A methionine on the face of a β-sheet, flanked by a leucine, a proline and a tyrosine, marks the site examined here. The target is a bacterial limonene-1,2-epoxide hydrolase domain-containing protein, and its partner is a 73-residue minibinder. All structures and binding effects described here are computed, and none is measured.

Target sequence: MNPIQVAETFFACWNHNRIDEALAMLADDVLYDNVPLPDIVGREGVADFHRGFGIGTDFLLDWKITHIAAADNVVLNERIDIFRHRDGGEISLPVMGTITVEDGRITVWRDYFDLGDFERQLAVIRGGQGGQDS

Starting binder sequence: MEVFVKKLSSGEYFLRFEKDGKIVALVFVSPDGKNMFLFYVEDGKVKSLEIDVPEGSFEEALEIAKEILEKLR

Modelled complex:
């Protein structure tokens, strides 16, 4: 797969709740860089982060790629990331990112987003109001 | 170089810069226009940069981004 196909397949795995398949696309020592947050190194750390947040249990994902391009083995991408809570609320988060692909595996997964925006929307869901933070 | 601007519901801006139909940068501008973050292509490699925008306006952020990206060949 070319780098764009790797990235598209990766996000499709997350969107279909195929979390183990998504994790298998990461290198063992992947750098997971949510720019507003501390870095995470390693596939297991990525798994723990998402499971701790409730991905696949409390939340199902619809991370929508709106624009994508590659420069060599690095994929620039723009998304709207939707997190749908099992009780009906959702977070809608604009994200821009890069994905570095080496030997068919993701070695860097880097996303930029407004952390405050994410946290405000999450607080609405945890306060029981559901989906109103836009 | 072409620039595509998307104002988001919370007041942020996404900018997409294209050259010959290919993305050369993605830029996020804060709602108050005082900060922006860039992923951009230089010499075939993707780099990142975070910039404070002195007066804090979208127009200033856009002009700074253009100046940075026009220097890349």
């Amino acid at each position: 797969m070319n780098p764009i196909q790797v990235a598209e397949t990766f996000f499709a795995c997350w969107n279909h709740n195929r979390i183990d398949e998504a994790l298998a696309m990461l290198a063992d020592d992947v750098l997971y860089d949510n720019v507003p947050l501390p870095d995470i190194v390693g596939r297991e750390g990525v798994a723990d982060f998402h499971r701790g947040f409730g991905i696949g249990t409390d939340f199902l994902l619809d991370w929508k790629i709106t624009h994508i391009a590659a420069a060599d083995n690095v994929v620039l991408n723009e998304r709207i990331d939707i997190f749908r809570h099992r009780d009906g609320g959702e977070i809608s988060l604009p994200v821009m990112g890069t994905i570095t692909v080496e030997d068919g595996r993701i070695t860097v997964w880097r996303d930029y987003f407004d952390l405050g925006d994410f946290e405000r929307q999450l607080a609405v869901i945890r306060g029981g109001q559901g989906g109103q933070d836009s | 170089m072409e620039v595509f601007v998307k104002k988001l519901s919370s007041g942020e801006y996404f900018l997409r810069f294209e050259k010959d139909g290919k993305i050369v940068a993605l830029v996020f501008v804060s709602p108050d226009g005082k900060n922006m973050f860039l992923f951009y292509v230089e010499d075939g490699k993707v780099k990142s940069l975070e910039i404070d925008v002195p007066e804090g306006s979208f127009e200033e952020a856009l002009e700074i981004a253009k100046e940075i990206l026009e220097k890349l060949r």

In the starting model, the binder lays its own sheet across that methionine, target M96. Binder L26, F28, F37 and F39 surround it, and the phenylalanines also meet target Y112. Binder L8 and F14 cover target P94, while binder I23, V41 and V46 reach the patch formed by target A69, A71, V74 and L76. Each design is made from, and compared with, the baseline, meaning the best design up to that point.

Design 1 combines F14L and F28A, on the binder's second and third strands. Benchmarked against the starting baseline, it ranks far lower for predicted binding. Binder F14 rests against target E78, P94 and V95, whereas the leucine reaches only M96. At binder position 28, alanine keeps target Y112 but gives up M96. Removing both rings plausibly leaves this nonpolar surface poorly covered, although the pair does not show how the cost is shared.

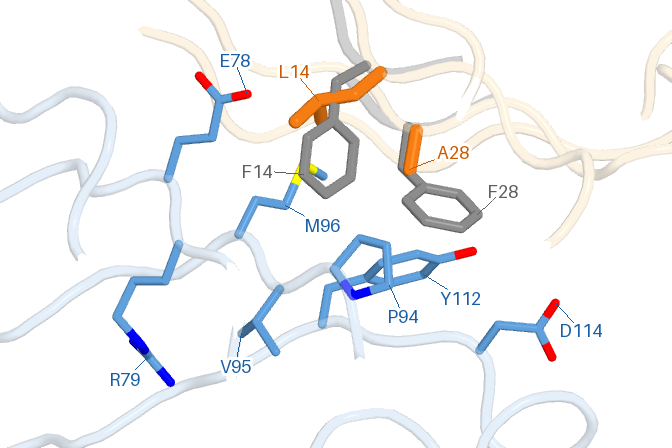
F14L and F28A are shown near target E78, P94, V95, M96 and Y112, with old side chains in gray, new ones in orange and target residues in blue. The close-ups each come from a single predicted structure, whose polar contacts are dashed; the text goes by what most predictions agree on, which may be fewer bonds.

Design 2 carries F39P, in the fourth strand. The bottom line is much poorer predicted binding. Binder F39 spans target M96, G97, T98, R110 and Y112, and with proline in its place the binder cannot be placed reliably. Proline lacks both the aromatic ring and the backbone NH used in strand pairing, so it may damage the binder's sheet as well as the interface.

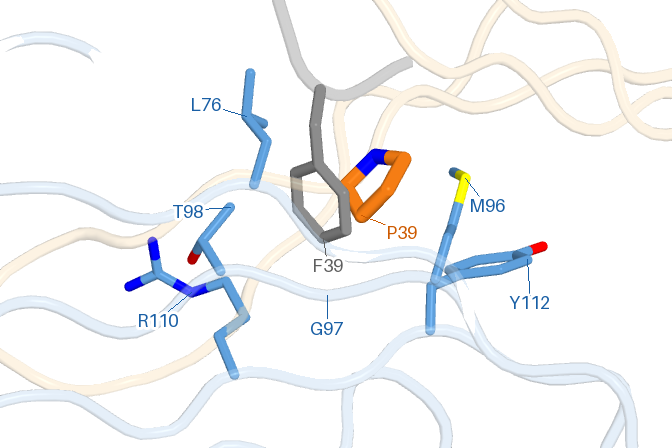
F39P is overlaid on the earlier design's pose, beside target M96, G97, T98, R110 and Y112.

Design 3 pairs G33K, in a loop, with L72V, in the helix. Together they probably improve binding, according to the prediction, and the design becomes the baseline. Neither position holds a steady contact with the target before or after. Elsewhere, binder K6, L8 and S9 gain packing against target P94, D114 and D117 respectively, and binder E12 is no longer close to the like charge of target D117. Binder F14 loses target E78, and binder F37 loses target V35. The benefit may come indirectly from a shift in seating, and neither mutation can be credited alone.

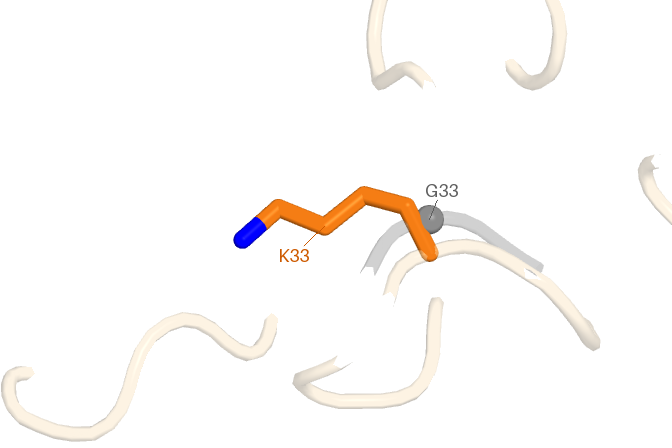
G33K is shown with the old binder overlaid on the new pose and no target residue near enough to draw.

Design 4 introduces F37H and F39P, both in the fourth strand. The prediction suggests that they render the binder far less potent at binding than the baseline. Before the change, binder F37 lies against target Y112, and binder F39 against target T98, R110 and Y112. Afterwards no dependable binding geometry emerges. Proline alone has the same effect in design 2, so this result says little about the histidine.

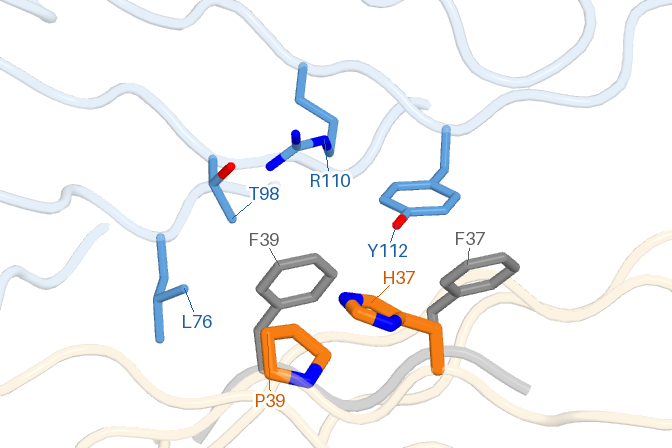
F37H and F39P are overlaid on the earlier design's pose, near target L76, T98, R110 and Y112.

Design 5 applies F39P alone to the current baseline. It is flagged as probably much looser in the model. The ring that covers target T98, R110 and Y112 is gone, and the binder's placement is again uncertain. G33K and L72V evidently do not compensate for a proline in this strand.

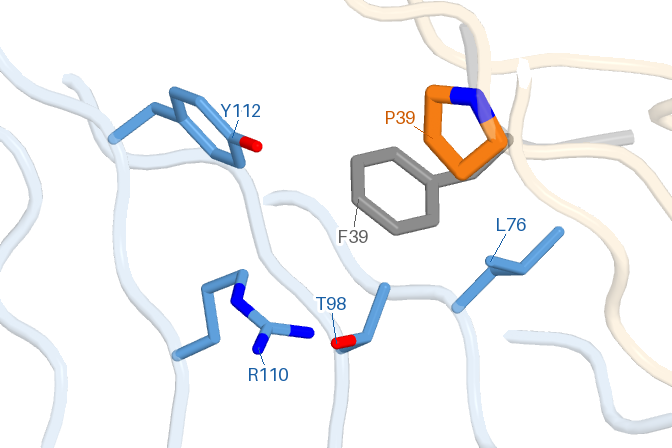
F39P is superimposed on the earlier design's pose, with target L76, T98, R110 and Y112.

Design 6 combines L15V, in the second strand, with K45N, in the fifth. It amounts to a large downgrade in predicted binding. Binder L15 only grazes target M96, and binder K45 only brushes target A71 and D72, yet the variant has no well-defined bound position. Such marginal contacts do not explain the loss. An effect on the binder's own structure is possible, but it cannot be assigned to either mutation.

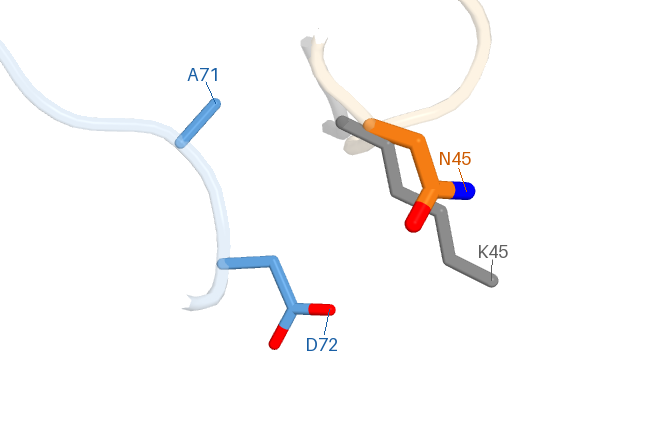
K45N is overlaid on the earlier design's pose, next to target A71 and D72.

Design 7 carries F28L. Set against the baseline, it ranks far lower for computed binding. Leucine meets target Y112 just as phenylalanine does, but other contacts disappear: binder L8 and S9 leave target D114 and D117, and binder S10 loses its hydrogen bond to target R120. The flat ring may help seat the binder so that this loop reaches the target, a role that nonpolar character alone does not seem to fill.

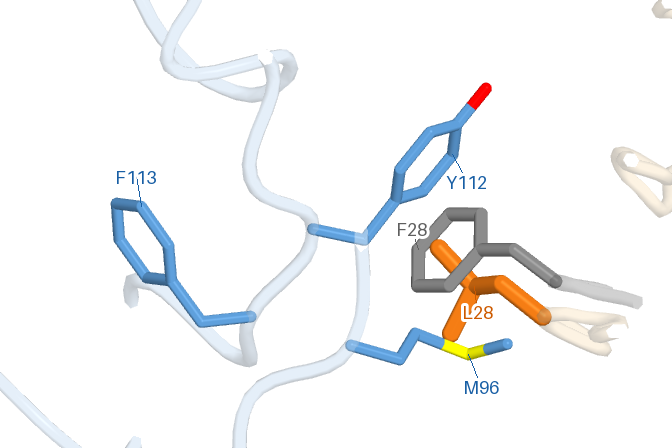
F28L is shown with target M96, Y112 and F113.

Design 8 carries V41I, in the fourth strand. The net result is improved predicted binding, and the mutation is carried forward. Valine touches target A71, while isoleucine keeps that contact and also reaches target L76. The added methylene probably fills a small nonpolar gap, and the side chain retains the β-branching that suits a strand.

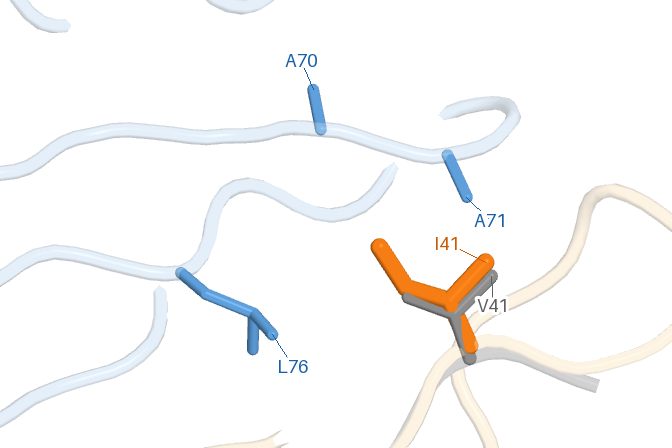
V41I is shown with target A70, A71 and L76.

Design 9 pairs F14L with N35K. On the model's evidence, the pair probably impairs binding severely. In this baseline binder F14 covers target P94, V95, M96 and Y112, and leucine retains only P94 and M96. Binder position 35, in the fourth strand, has no persistent target contact with either side chain, and binder F39 picks up target R110. The lost ring is the likelier cause, in line with design 1, but neither design isolates F14L.

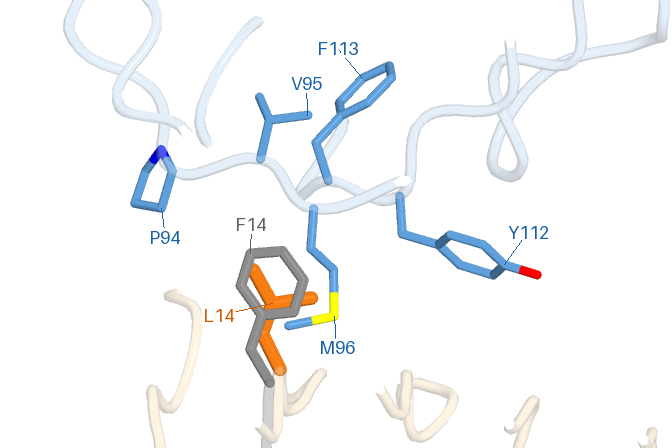
F14L is shown with target P94, V95, M96, Y112 and F113.

Design 10 carries K7E, in the first strand. The mutation is expected to leave the binder about as potent at binding as the baseline, and it is not kept. Neither lysine nor glutamate engages the target steadily, which may be why even a charge reversal has so little effect.

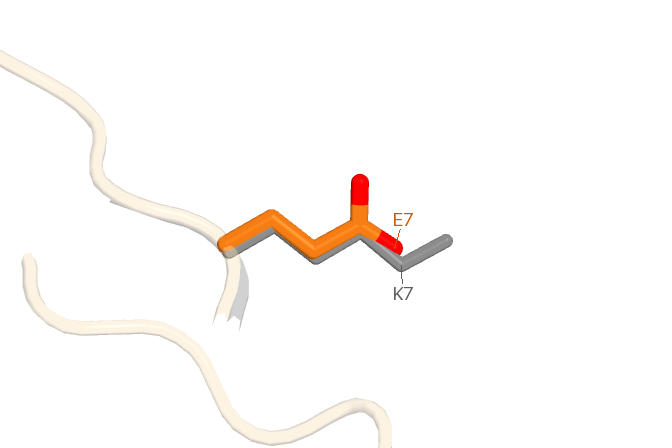
K7E is shown with no target residue close enough to draw.

Design 11 carries S9E, in the loop after the first strand. Its predicted binding is flagged as probably indistinguishable from that of the baseline, which stays in place. Glutamate, like serine, makes a backbone hydrogen bond to target D114 and lies against target D117, and binder F39 gains target M96. A backbone bond needs no particular side chain, which may help the loop tolerate an acid beside these aspartates.

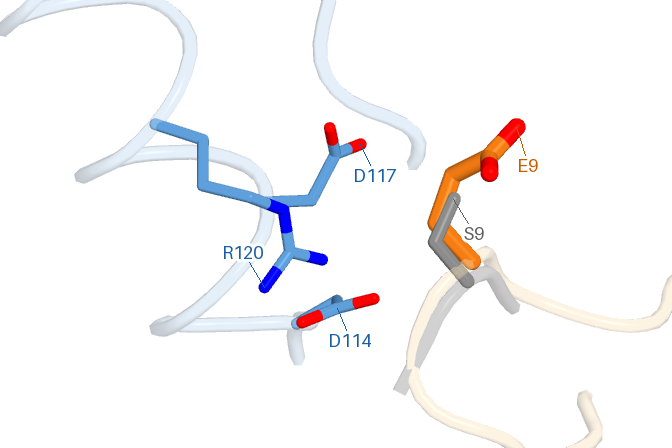
S9E is shown with target D114, D117 and R120.

Design 12 combines S9H and F28W. It is best read as a large downgrade in modelled binding. Histidine loses the serine's hold on target D114 and D117, and tryptophan keeps target M96 but trades Y112 for D114. Binder L8 and S10 also lose contacts with target D114, binder K6 leaves target P94, and binder E12 comes close to the like charge of target D117. New packing of binder F14 on target E78 and binder P31 on target D114 does not make up the difference. The larger ring may displace the loop, although the histidine could also be responsible.

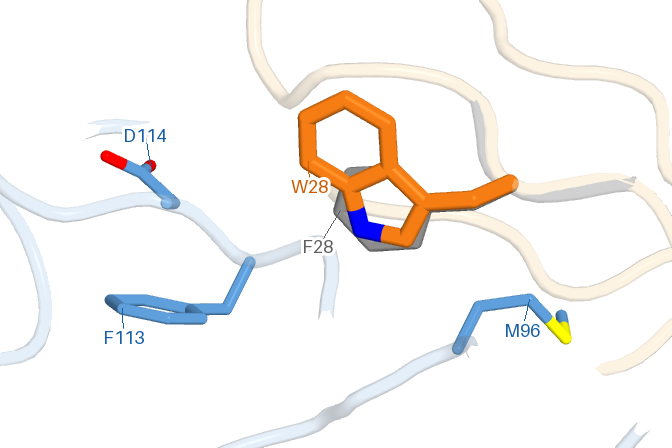
F28W is shown with the old binder overlaid on the new pose, near target M96, F113 and D114.

Design 13 places F39P in the baseline that now contains I41. Measured against that baseline in the computation, it ranks far lower for binding. This time a bound arrangement is obtained, in which proline touches target L76 and M96 in place of the phenylalanine's T98 and Y112. Binder F28 gains target F113 and binder F37 gains target V35, but binder S10 loses its hydrogen bond to target R120 and binder I23 leaves target I68. Even when the binder docks, proline appears to be a poor substitute for the ring.

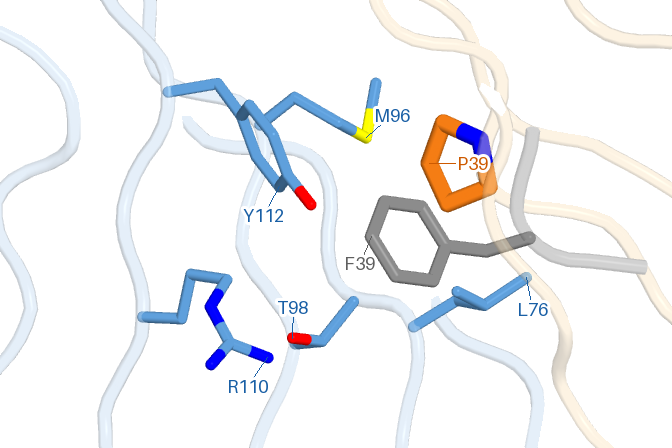
F39P is shown with target L76, M96, T98, R110 and Y112.

Design 14 carries K6M, in the first strand. In sum, predicted binding is essentially unaffected, and the baseline keeps its lysine. Both side chains lie against target P94, and binder F39 gains target M96 in the variant. The contact with the proline probably relies on the aliphatic stretch that lysine and methionine share, with little need for the charge.

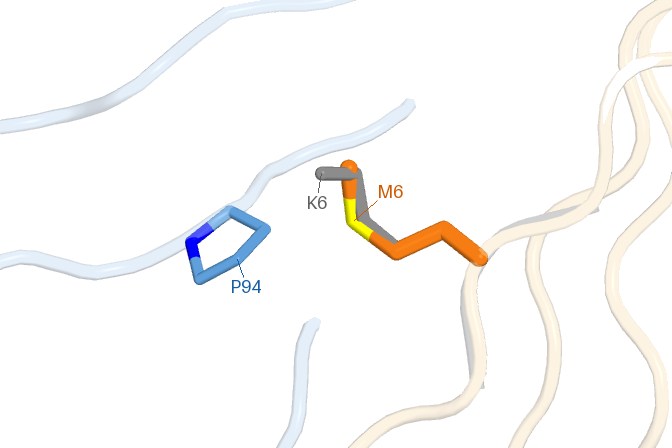
K6M is shown with target P94.

Design 15 carries F28A alone. The prediction is that it probably impairs binding. Alanine still touches target M96 and Y112, but binder L8 and S9 lose their contacts with target D114. Binder K6 exchanges target P94 for a salt bridge to target E78, which binder F14 also reaches, and binder E12 gains a hydrogen bond to target Y112. As with leucine, replacing this ring coincides with fewer contacts around the binder loop. The penalty is milder than for F28L, perhaps because of the new polar contacts or the different baseline, so size alone does not order the results.

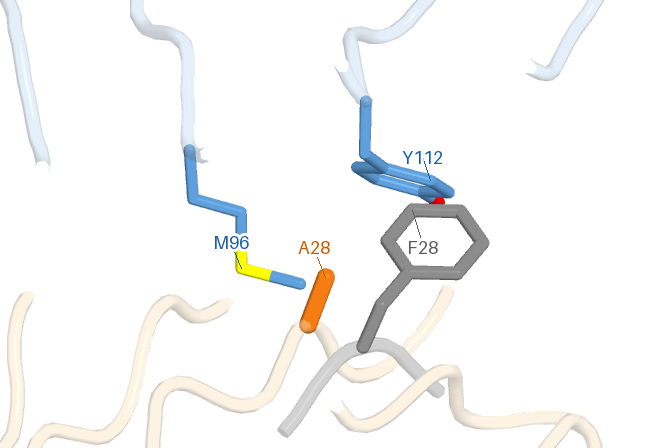
F28A is shown with target M96 and Y112.

Design 16 combines S9Q and F37H. The pair is predicted to render the binder more potent at binding than the baseline, and both mutations are kept. Glutamine preserves the backbone hydrogen bond to target D114 and replaces packing on target D117 with a hydrogen bond to target R120. Histidine stays against target Y112 and adds a hydrogen bond to it, which a phenylalanine side chain cannot form. Binder F39 also gains target M96. Either new hydrogen bond could contribute, and the two mutations are not tested apart.

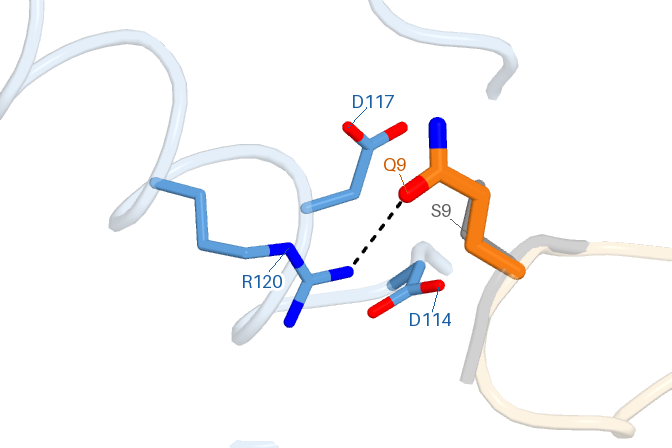
S9Q is shown with target D114, D117 and R120.

Design 16 is the best overall. It carries S9Q, G33K, F37H, V41I and L72V, its interface is modelled with confidence, and its predicted binding is far better than that of the starting binder.

Final binder sequence: MEVFVKKLQSGEYFLRFEKDGKIVALVFVSPDKKNMHLFYIEDGKVKSLEIDVPEGSFEEALEIAKEILEKVR

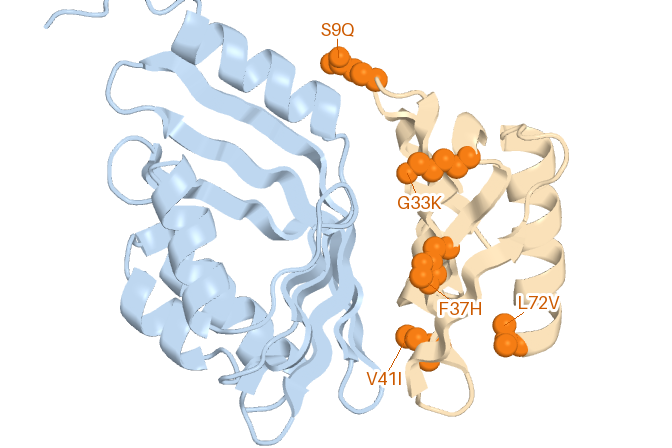
The final complex is shown with the target in pale blue, the binder in pale orange and the side chains that differ from the start as orange spheres.

For this target, the predictions favor an intact binder sheet that presents a nonpolar, largely aromatic face to target P94, M96 and Y112. Phenylalanine is preferred at binder position 28, where leucine and alanine both lose ground and tryptophan appears only in a much poorer double mutant. It is also the safest choice at positions 14 and 39, although the former is changed only alongside other mutations and the latter only to proline. At position 41, isoleucine is favored over valine and extends the packing to target L76. Binder I23, L26 and V46 supply further nonpolar contact, binder R16 pairs with target H67 and E78, and the backbone of binder G44 bonds to that of target D72, but none of these is varied.

Around that core, the predictions favor a loop at binder positions 9 and 10 that stays hydrogen-bonded to target D114, together with the combination of Q9 toward target R120 and H37 toward target Y112. Methionine at binder position 6 and glutamate at 7 or 9 are tolerated without clear gain. The changes to avoid are proline at position 39, loss of the central rings, the pairing of L15V with K45N, and substitutions that draw the loop away from target D114.